# Reading an antibody interface on a Mesorhizobium DUF982 protein

The surface this antibody covers is helical, with a hydrophobic patch of alanine, isoleucine and leucine bordered by charged glutamate and lysine side chains. It belongs to a DUF982 domain-containing protein from Mesorhizobium. The binder is an Fv, made of the variable domains of a heavy chain (HC) and a light chain (LC).

Target sequence: MFDENERLAIQEAHWLIDGFGVEAPLYAAMRAEKAIEQKDFARCARWKRILEILDESPAAKSAGSKY

Starting design: VH: EVQLVQSGAEVKKPGESLKISCKGSGYTFTDSYIGWVRQMPGKGLEWMGMIFLWFSLIYYSEKFKVQVTISADKSISTAYLQWSSLKASDTAMYYCARRELGSSGAFDYWGQGTLVTVSS VL: DIVMTQTPLSLSVTPGQPASISCRSSQSLLYPFGYGRLHWYLQKPGQSPQLLIYEVSNRASGVPDRFSGSGSGTDFTLKISRVEAEDVGVYYCMQSSLAPTTFGQGTKVEIK

Predicted starting complex, target first:
């Protein structure tokens, strides 16, 4: 149904929003780029999902504010 | 040496589709972003969006999100910008530019530009 | 979106004289890991843009030391200590700190 990577990505995205607010996407992108450079492919999959979650959050907030 | 080579100039009519390309060489294409920048005649630079090639994640400027599609074919180191239905207001120079991973977030190499002219 | 406002929009400079271009952001550019992600580009007549300064104050490879950048927060400045004929063109600031990436409107520099 869900896997450990998805659960950890959701959890990490929430922690980033709580800790960095509007800066969370920048921080996540920098961490994802570092994981790629270091060839840490297990972390890459998690960071990809974190980046997707963070991008979806602005769209949901934007849609709510426009109606 | 890093090069971004764009497809040639286009002359189109309103309502036609178009896909322009940006081919990167001299570096590991997937270890980068490719951004697209519009410059309308006599105007400044406008960021349209970019693709995070490693993940194939695409980020759009809100202004352009419904107007264009950004994509890539990693197997041939090529990024694309496309319109399903061109308008006269799409007449502009379009640049692609590379942003290296782990860097400052600046665009360090730029293509030569693709002039798109849309007129009746 | 962060609006980047450049002043002046146009500059006419006597060769050998200094020039200064201001770039102001509508929100503070956050740099929790060092410098703000504020960059400067030059577009010479008929050419693609080229990177001059990255992360506020770092010159790109091959850029003469007469170009310098400074600033923080919302206020940033590009200075040319002695303008030369090859420096003509349009200068743009760009921020990549907060999504989406945005450019200033440009400053045209020409020789008087």
């Amino acid at each position: 149904m869900f896997d450990e990577n998805e659960r950890l990505a959701i959890q990490e995205a929430h922690w980033l929003i709580d800790g960095f607010g509007v800066e969370a996407p920048l921080y996540a992108a920098m961490r994802a780029e570092k994981a790629i450079e270091q060839k840490d492919f297990a972390r890459c999959a998690r960071w990809k999902r974190i980046l997707e979650i963070l991008d979806e959050s602005p769209a949901a907030k934007s849609a709510g504010s426009k109606y | 040496e890093v090069q971004l080579v764009q497809s040639g100039a286009e002359v189109k009519k309103p309502g036609e589709s178009l896909k322009i390309s940006c081919k990167g060489s001299g570096y590991t294409f997937t270890d980068s972003y490719i951004g697209w920048v519009r410059q309308m005649p006599g105007k400044g630079l406008e960021w349209m969006g970019m693709i995070f090639l490693w993940f194939s994640l695409i980020y759009y400027s809100e202004k352009f999100k419904v107007q264009v599609t950004i994509s890539a074919d990693k197997s041939i180191s090529t990024a694309y910008l496309q319109w399903s239905s061109l308008k006269a207001s799409d007449t502009a120079m379009y640049y692609c530019a590379r942003r290296e991973l782990g860097s400052s977030g600046a665009f360090d190499y730029w293509g030569q530009g693709t002039l798109v002219t849309v007129s009746s | 979106d962060i609006v980047m406002t450049q002043t002046p929009l146009s500059l006419s400079v006597t060769p050998g004289q200094p020039a200064s271009i201001s770039c102001r952001s509508s929100q503070s550019l956050l740099y929790p890991f060092g410098y703000g992600r504020l960059h400067w580009y030059l577009q010479k007549p008929g050419q693609s843009p080229q990177l001059l300064i990255y992360e506020v104050s770092n010159r790109a490879s091959g850029v003469p030391d007469r170009f310098s950048g400074s600033g923080s927060g919302t206020d940033f400045t590009l200075k040319i200590s002695r303008v030369e004929a090859e420096d003509v063109g349009v200068y743009y600031c760009m921020q990549s700190s907060l999504a989406p990436t945005t450019f200033g409107q440009g400053t045209k520099v020409e020789i008087k």

Every structure and binding outcome here is computed by structure prediction, and none is measured. Residues are numbered sequentially along each chain, not by an antibody scheme.

In the starting model, CDR-H2 lays HC F52, W54, F55 and L57 across the patch around target I36 and L51. HC Y33, R99, L101 and G102 gather around target E33, while CDR-L1 reaches target E23, L26, Y27 and M30. Each step makes replacements in the working design, meaning the best one so far, and is compared with it.

## Step 1: HC L57S

What happens when a leucine in CDR-H2 becomes a small, polar serine?

Prediction: The variant comes out far behind. HC L57 rests against target K48, L51 and E52, and with serine the antibody has no reliable placement. Lysine and glutamate have hydrocarbon stems that a leucine can cover, and serine is probably too short and polar to do the same.

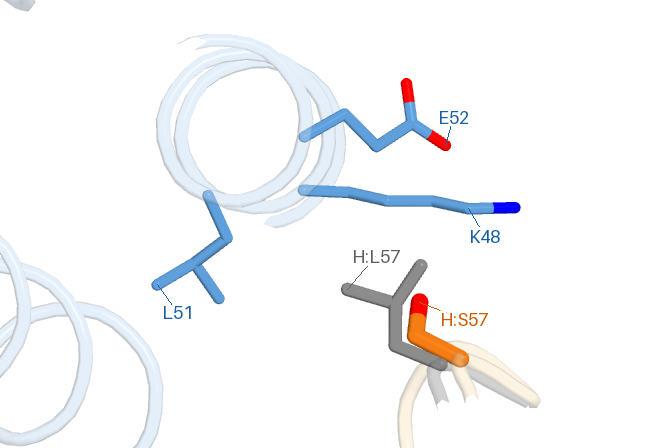
HC L57S is overlaid on the earlier pose near target K48, L51 and E52, with the old side chain gray, the new one orange and target residues blue. Each close-up shows one of several predicted models, with close polar atoms joined by dashes; a bond that most other predictions lack is treated as absent in the text.

## Step 2: HC F55Y/HC L57F/LC L30Y

How does the design respond to larger aromatic side chains in CDR-H2 and CDR-L1?

Prediction: The combination is computed to be strongly unfavorable. Beforehand, HC F55 nestles among target A32, I36, C44, K48 and L51, HC L57 lies alongside, and LC L30 meets target E23. Afterward, no dependable complex emerges. A buried hydroxyl or crowding could be responsible, but no replacement can be singled out.

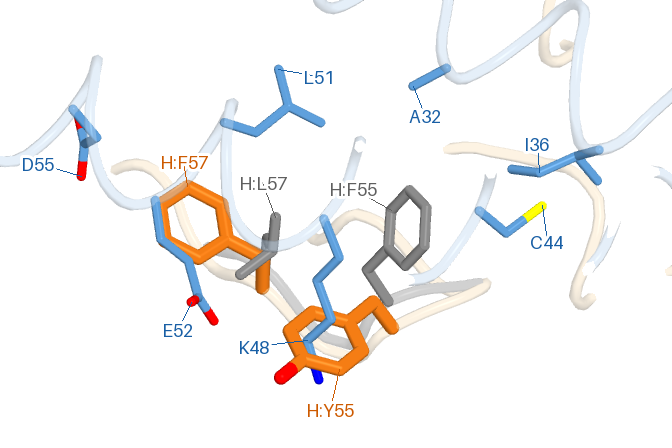
HC F55Y/HC L57F is superimposed on the earlier pose with target A32, I36, C44, K48, L51, E52 and D55.

## Step 3: HC Y33F

What is the effect of removing the hydroxyl from this CDR-H1 tyrosine?

Prediction: The design falls far behind. HC Y33 both leans on target E33 and hydrogen bonds to it, and the phenylalanine variant cannot be placed with confidence. Since the ring remains, the lost hydrogen bond is the likely cause.

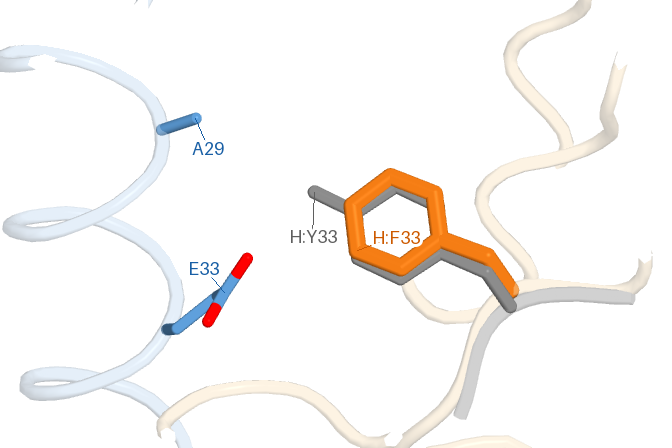
HC Y33F appears on the earlier pose beside target A29 and E33.

## Step 4: HC Y33F/HC F55P/LC R37L

What if that replacement comes with a proline in CDR-H2 and a leucine in CDR-L1?

Prediction: This set is computed to be highly unfavorable. The original residues engage target E33, the hydrophobic patch and target L26, respectively, and the variant finds no settled position. HC Y33F is already costly alone, so the result says little about the other replacements.

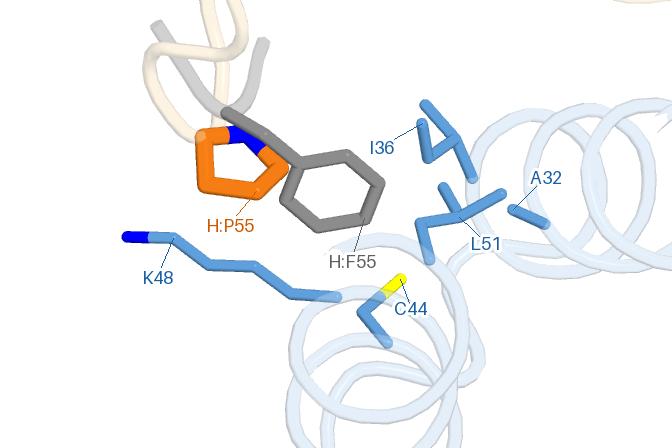
HC F55P is laid onto the earlier pose among target A32, I36, C44, K48 and L51.

## Step 5: HC L57H

How does histidine compare with leucine at this CDR-H2 position?

Prediction: Histidine comes out far behind. The leucine's contacts with target K48, L51 and E52 give way to an uncertain binding mode. Histidine has more bulk than serine, but its flat, polar ring may be a poor partner for target L51.

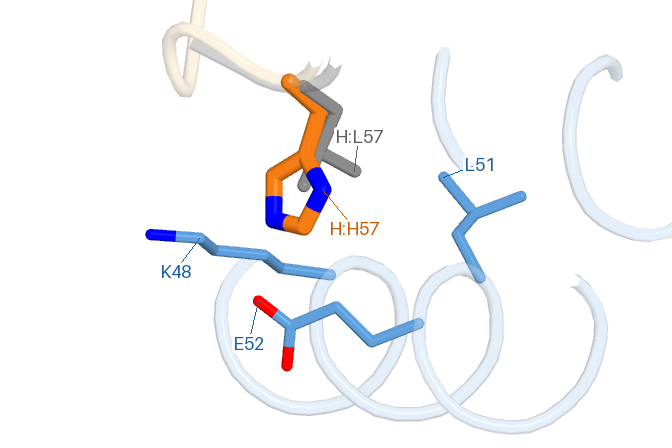
HC L57H is overlaid on the earlier pose next to target K48, L51 and E52.

## Step 6: HC L57W

What does a large, mostly nonpolar tryptophan do in the same place?

Prediction: It is computed to be very unfavorable. No trustworthy arrangement replaces the leucine's fit against target K48, L51 and E52. Taken with serine and histidine, this suggests that the site selects for size and shape as well as hydrophobicity.

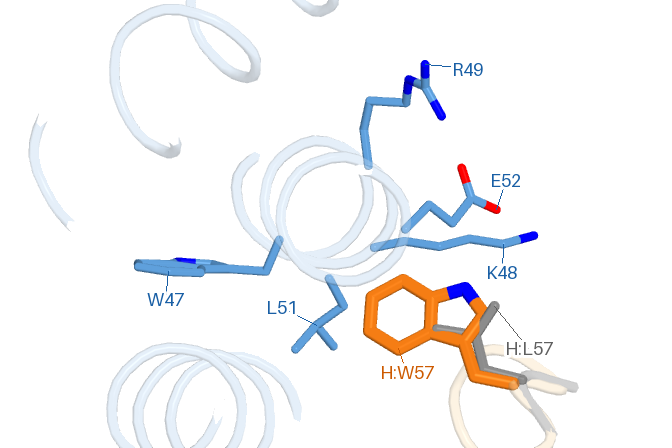
HC L57W is drawn on the earlier pose with target W47, K48, R49, L51 and E52.

## Step 7: HC W54I

What follows when the CDR-H2 tryptophan becomes isoleucine?

Prediction: The variant lands far behind the working design. HC W54 covers target I36 and F41, whereas the isoleucine model is too uncertain for contacts to be assigned. A short side chain that branches near the backbone may be unable to stand in for a broad ring.

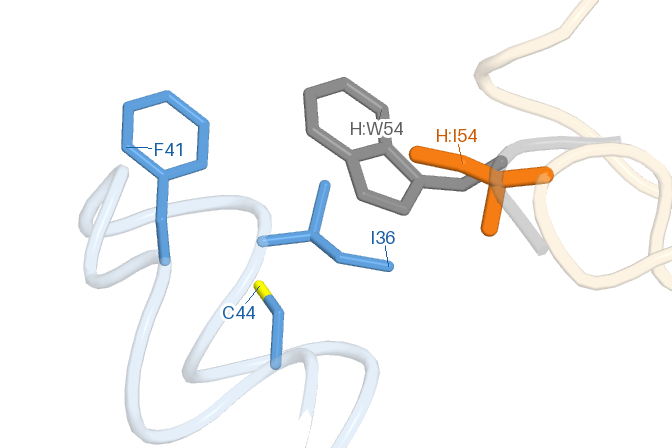
HC W54I is shown with target I36, F41 and C44.

## Step 8: HC F52L

How does leucine fare in place of a nearby CDR-H2 phenylalanine?

Prediction: The exchange is computed to be sharply unfavorable. HC F52 spans target I36 and L51, and with leucine the complex is no longer well defined. Both residues are hydrophobic, so the ring's reach and flat face probably matter.

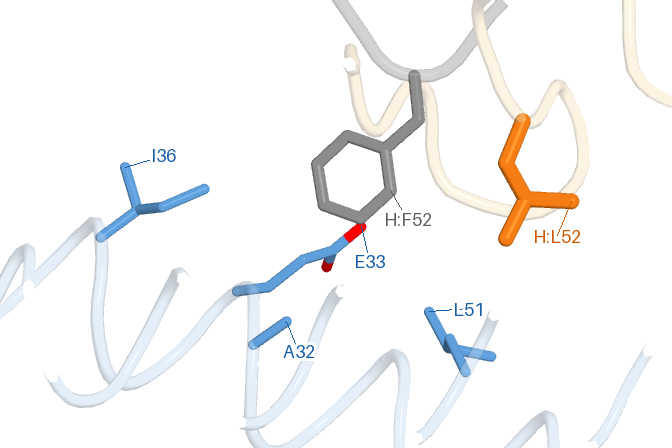
HC F52L is shown beside target A32, E33, I36 and L51.

## Step 9: HC Y33E

What comes of putting glutamate at the CDR-H1 tyrosine position?

Prediction: Glutamate comes out far behind, leaving the starting sequence as the working design. Where tyrosine donates a hydrogen bond to target E33, the variant yields no convincing interface. A charged glutamate cannot donate that bond and would be expected to repel the target's carboxylate.

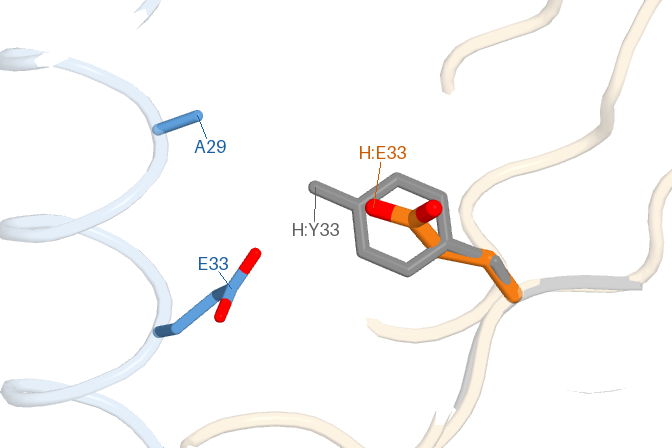
HC Y33E is superimposed on the earlier pose near target A29 and E33.

## Step 10: LC F33D

What happens when a phenylalanine in CDR-L1 becomes aspartate?

Prediction: The variant comes out ahead, and LC F33D joins the working design. The phenylalanine lies against target Y27 and M30, while the aspartate keeps only M30. Meanwhile LC P32 takes up contact with target Y27, and LC L98 reaches target V22. A smaller, polar residue may let the light chain settle differently, making up for the missing ring.

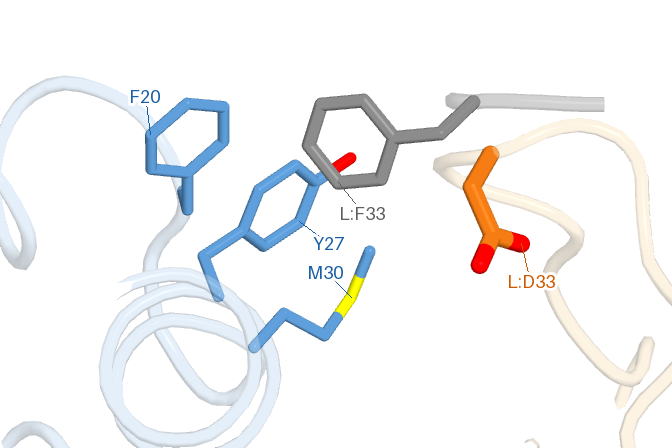
LC F33D is shown with target F20, Y27 and M30.

## Step 11: HC W54Y

How does tyrosine compare with the tryptophan in CDR-H2?

Prediction: Tyrosine is computed to be favorable and is carried forward. It keeps target I36 but gives up target F41. The contacts of LC P32 with target Y27 and LC D33 with target M30 also lapse, so the contacts do not explain the gain. The contrast with isoleucine suggests that a ring suits this position, although it need not be as large as tryptophan's.

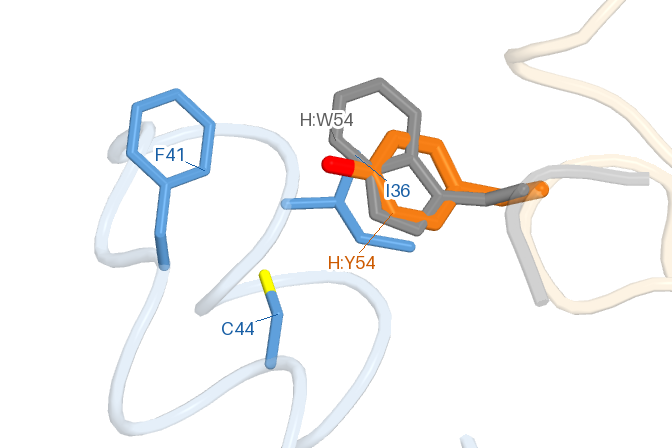
HC W54Y appears alongside target I36, F41 and C44.

## Step 12: HC F55L

What does trading phenylalanine for leucine do at the next CDR-H2 position?

Prediction: The design comes out behind, and phenylalanine stays. Leucine retains target I36 and K48 and adds a backbone hydrogen bond to K48, but loses target A32, C44 and L51. HC F52 also lets go of target L51. In CDR-L1, LC L30 and P32 gain contacts as LC Y31 loses them. The likeliest cost is a less completely filled hydrophobic patch.

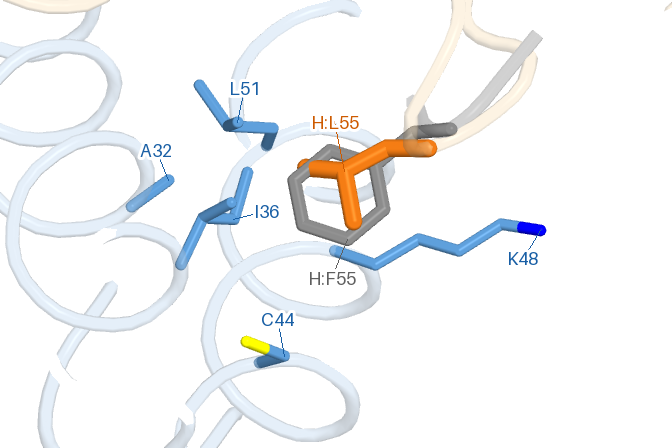
HC F55L is shown among target A32, I36, C44, K48 and L51.

## Step 13: HC Y33F

How does removing the CDR-H1 hydroxyl play out with LC D33 and HC Y54 present?

Prediction: Once again it is computed to be strongly unfavorable. The working design still has the hydrogen bond from HC Y33 to target E33, and without the hydroxyl the antibody's position becomes doubtful. Seeing this in both backgrounds strengthens the inference that the bond anchors the interface.

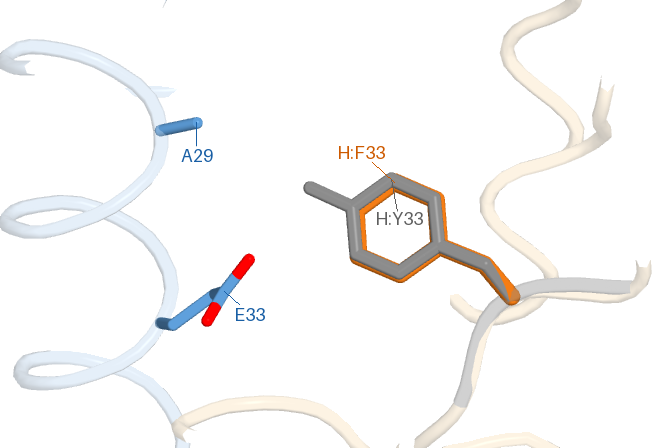
HC Y33F is laid onto the earlier pose with target A29 and E33.

## Step 14: HC I58S/HC Y59F/HC L101F

What results from changing adjacent CDR-H2 residues while adding a ring to CDR-H3?

Prediction: The combination comes out ahead, and all three replacements enter the working design. HC I58 has no consistent target contact, and serine there only grazes target D55. HC Y59 rests on target D55, while its phenylalanine successor merely brushes L51 and D55. HC F101 meets target E33 and I36, as the leucine does.

The antibody also shifts, and HC F52 gains target A29, A32 and E33. The salt bridge from HC R99 to target E33 disappears, along with the packing of LC Y31 against target L26 and LC L98 against target E23. Closer seating of HC F52 may outweigh these losses, but the credit belongs to the set as a whole.

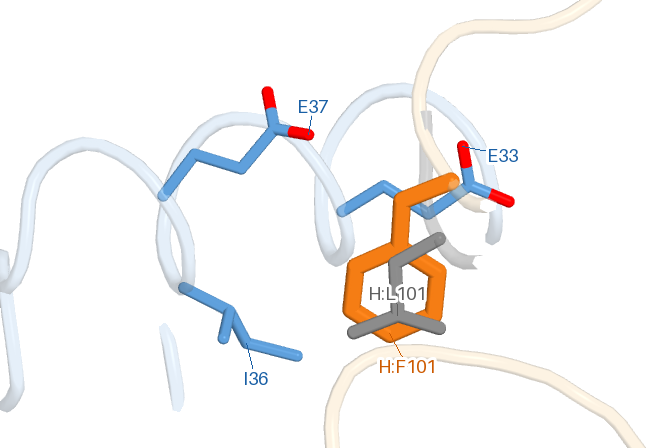
HC L101F is shown with target E33, I36 and E37.

## Step 15: HC D31I/HC Y54M/LC S97M

How do nonpolar replacements across CDR-H1, CDR-H2 and CDR-L3 affect the design?

Prediction: Together they put it far behind. HC I31 skims target I36 and E37, where aspartate skims only I36, and HC M54 keeps the tyrosine's contact with target I36. LC M97 lies against target E23 but lacks the serine's hydrogen bond to it.

As the binder moves, HC R99 regains its salt bridge, HC M50 meets target Y67 and LC Y31 returns to target L26. However, HC F52 loses target A29, and LC D33 loses the hydrogen bond and packing it has with target Y27 in the working design. Lost hydrogen bonds may contribute, though the individual effects cannot be separated.

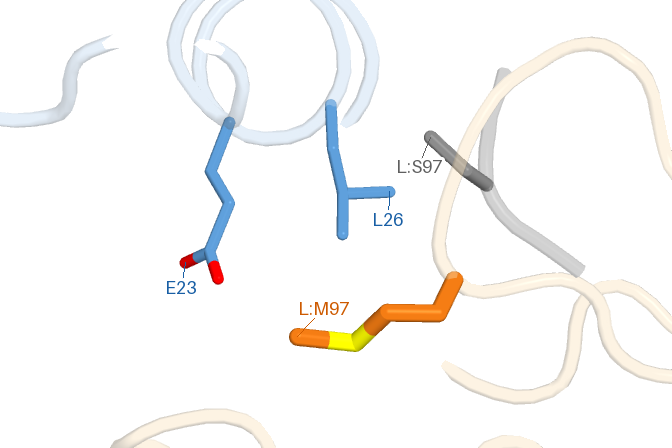
LC S97M is shown next to target E23 and L26.

## Step 16: HC F55V

What is the effect of valine in place of this CDR-H2 phenylalanine?

Prediction: Valine is computed to be highly unfavorable. The ring reaches target A32, I36, C44, K48 and L51, while the valine variant has no clear docking position. Phenylalanine, leucine and valine rank in order of size, which fits a pocket that needs filling.

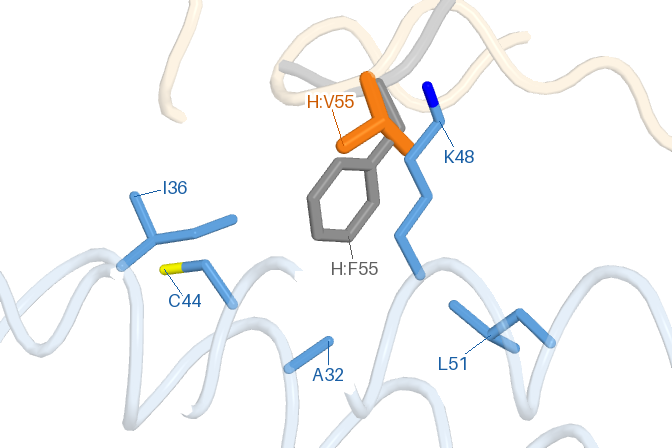
HC F55V is overlaid on the earlier pose amid target A32, I36, C44, K48 and L51.

## Step 17: HC L57P

How does the design respond when the CDR-H2 leucine becomes proline?

Prediction: It comes out far behind. In the working design the leucine contacts target L51 and E52, but proline scarcely reaches L51. The binder shifts, bringing HC F59 to target P25 and LC Y31 to target Y27, and restoring the HC R99 salt bridge. LC Y31 loses its packing with target E23, and LC D33 parts from target Y27. Proline's short reach and constrained backbone may unseat the loop, with effects that extend to the light chain.

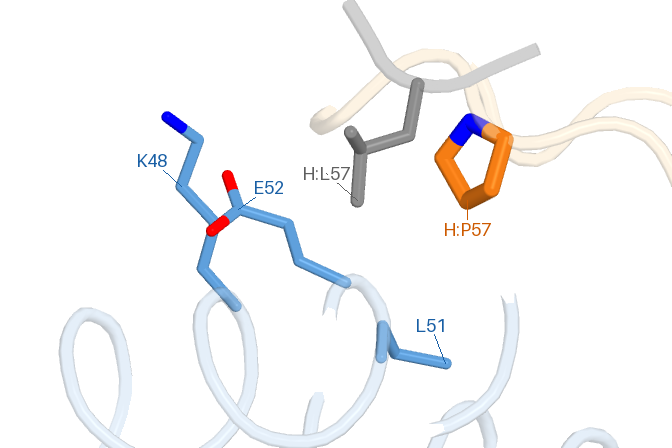
HC L57P is shown near target K48, L51 and E52.

## Step 18: HC Y54G

What happens when glycine takes the place of this CDR-H2 tyrosine?

Prediction: The replacement is computed to be very unfavorable, so tyrosine remains. Its ring covers target I36, and the glycine variant gives no reliable complex. Removing the side chain probably uncovers that surface and may also loosen the loop.

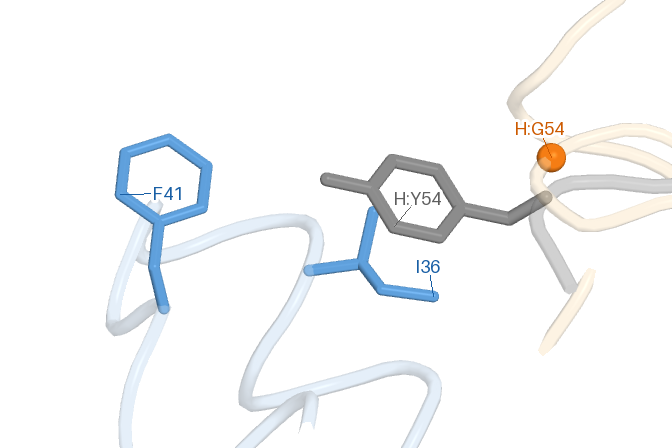
HC Y54G is drawn on the earlier pose beside target I36 and F41.

## The resulting design

The best design overall carries HC W54Y/HC I58S/HC Y59F/HC L101F/LC F33D, from steps 10, 11 and 14. It comes out far ahead of the start in the prediction, and its interface is modelled with confidence.

Final design: VH: EVQLVQSGAEVKKPGESLKISCKGSGYTFTDSYIGWVRQMPGKGLEWMGMIFLYFSLSFYSEKFKVQVTISADKSISTAYLQWSSLKASDTAMYYCARREFGSSGAFDYWGQGTLVTVSS VL: DIVMTQTPLSLSVTPGQPASISCRSSQSLLYPDGYGRLHWYLQKPGQSPQLLIYEVSNRASGVPDRFSGSGSGTDFTLKISRVEAEDVGVYYCMQSSLAPTTFGQGTKVEIK

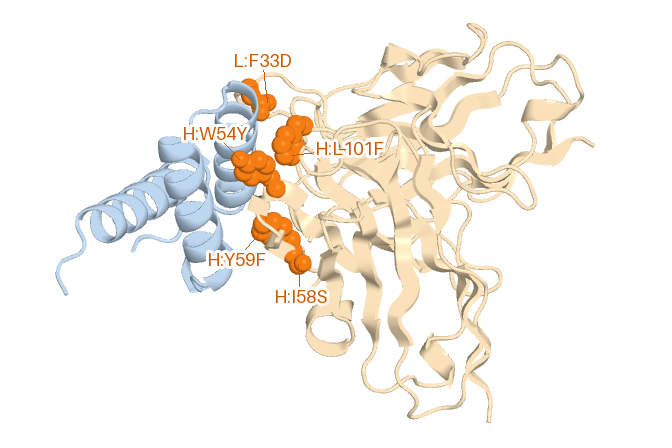
The whole final complex is shown with the target pale blue, the binder pale orange and the side chains that differ from the start as orange spheres.

## What this target wants from a binder

The predictions favor a closely fitted, largely aromatic CDR-H2 over the patch around target I36 and L51. That means phenylalanine at HC 52 and HC 55, a ring at HC 54 with tyrosine preferred to tryptophan, and leucine at HC 57.

At target E33, they favor a hydrogen bond from HC Y33, accompanied in the final model by the HC G102 backbone and the HC F101 ring. That ring is supported only as part of a set with HC S58 and F59. The HC R99 salt bridge appears dispensable, since the best design lacks it and some much poorer variants have it.

On the light chain, the favored model has polar partners: LC Y31 and S97 hydrogen bond to target E23, and LC D33 to target Y27. LC Y35, R37 and L98 add packing across target P25, L26, A29 and M30. Of these light-chain positions, only LC 33 is tested alone.

The predictions argue against removing the HC Y33 hydroxyl, placing an acid opposite target E33, replacing the rings at HC 52, 54 and 55 with smaller nonaromatic residues, or giving HC 57 a polar side chain, a bulky ring or a proline.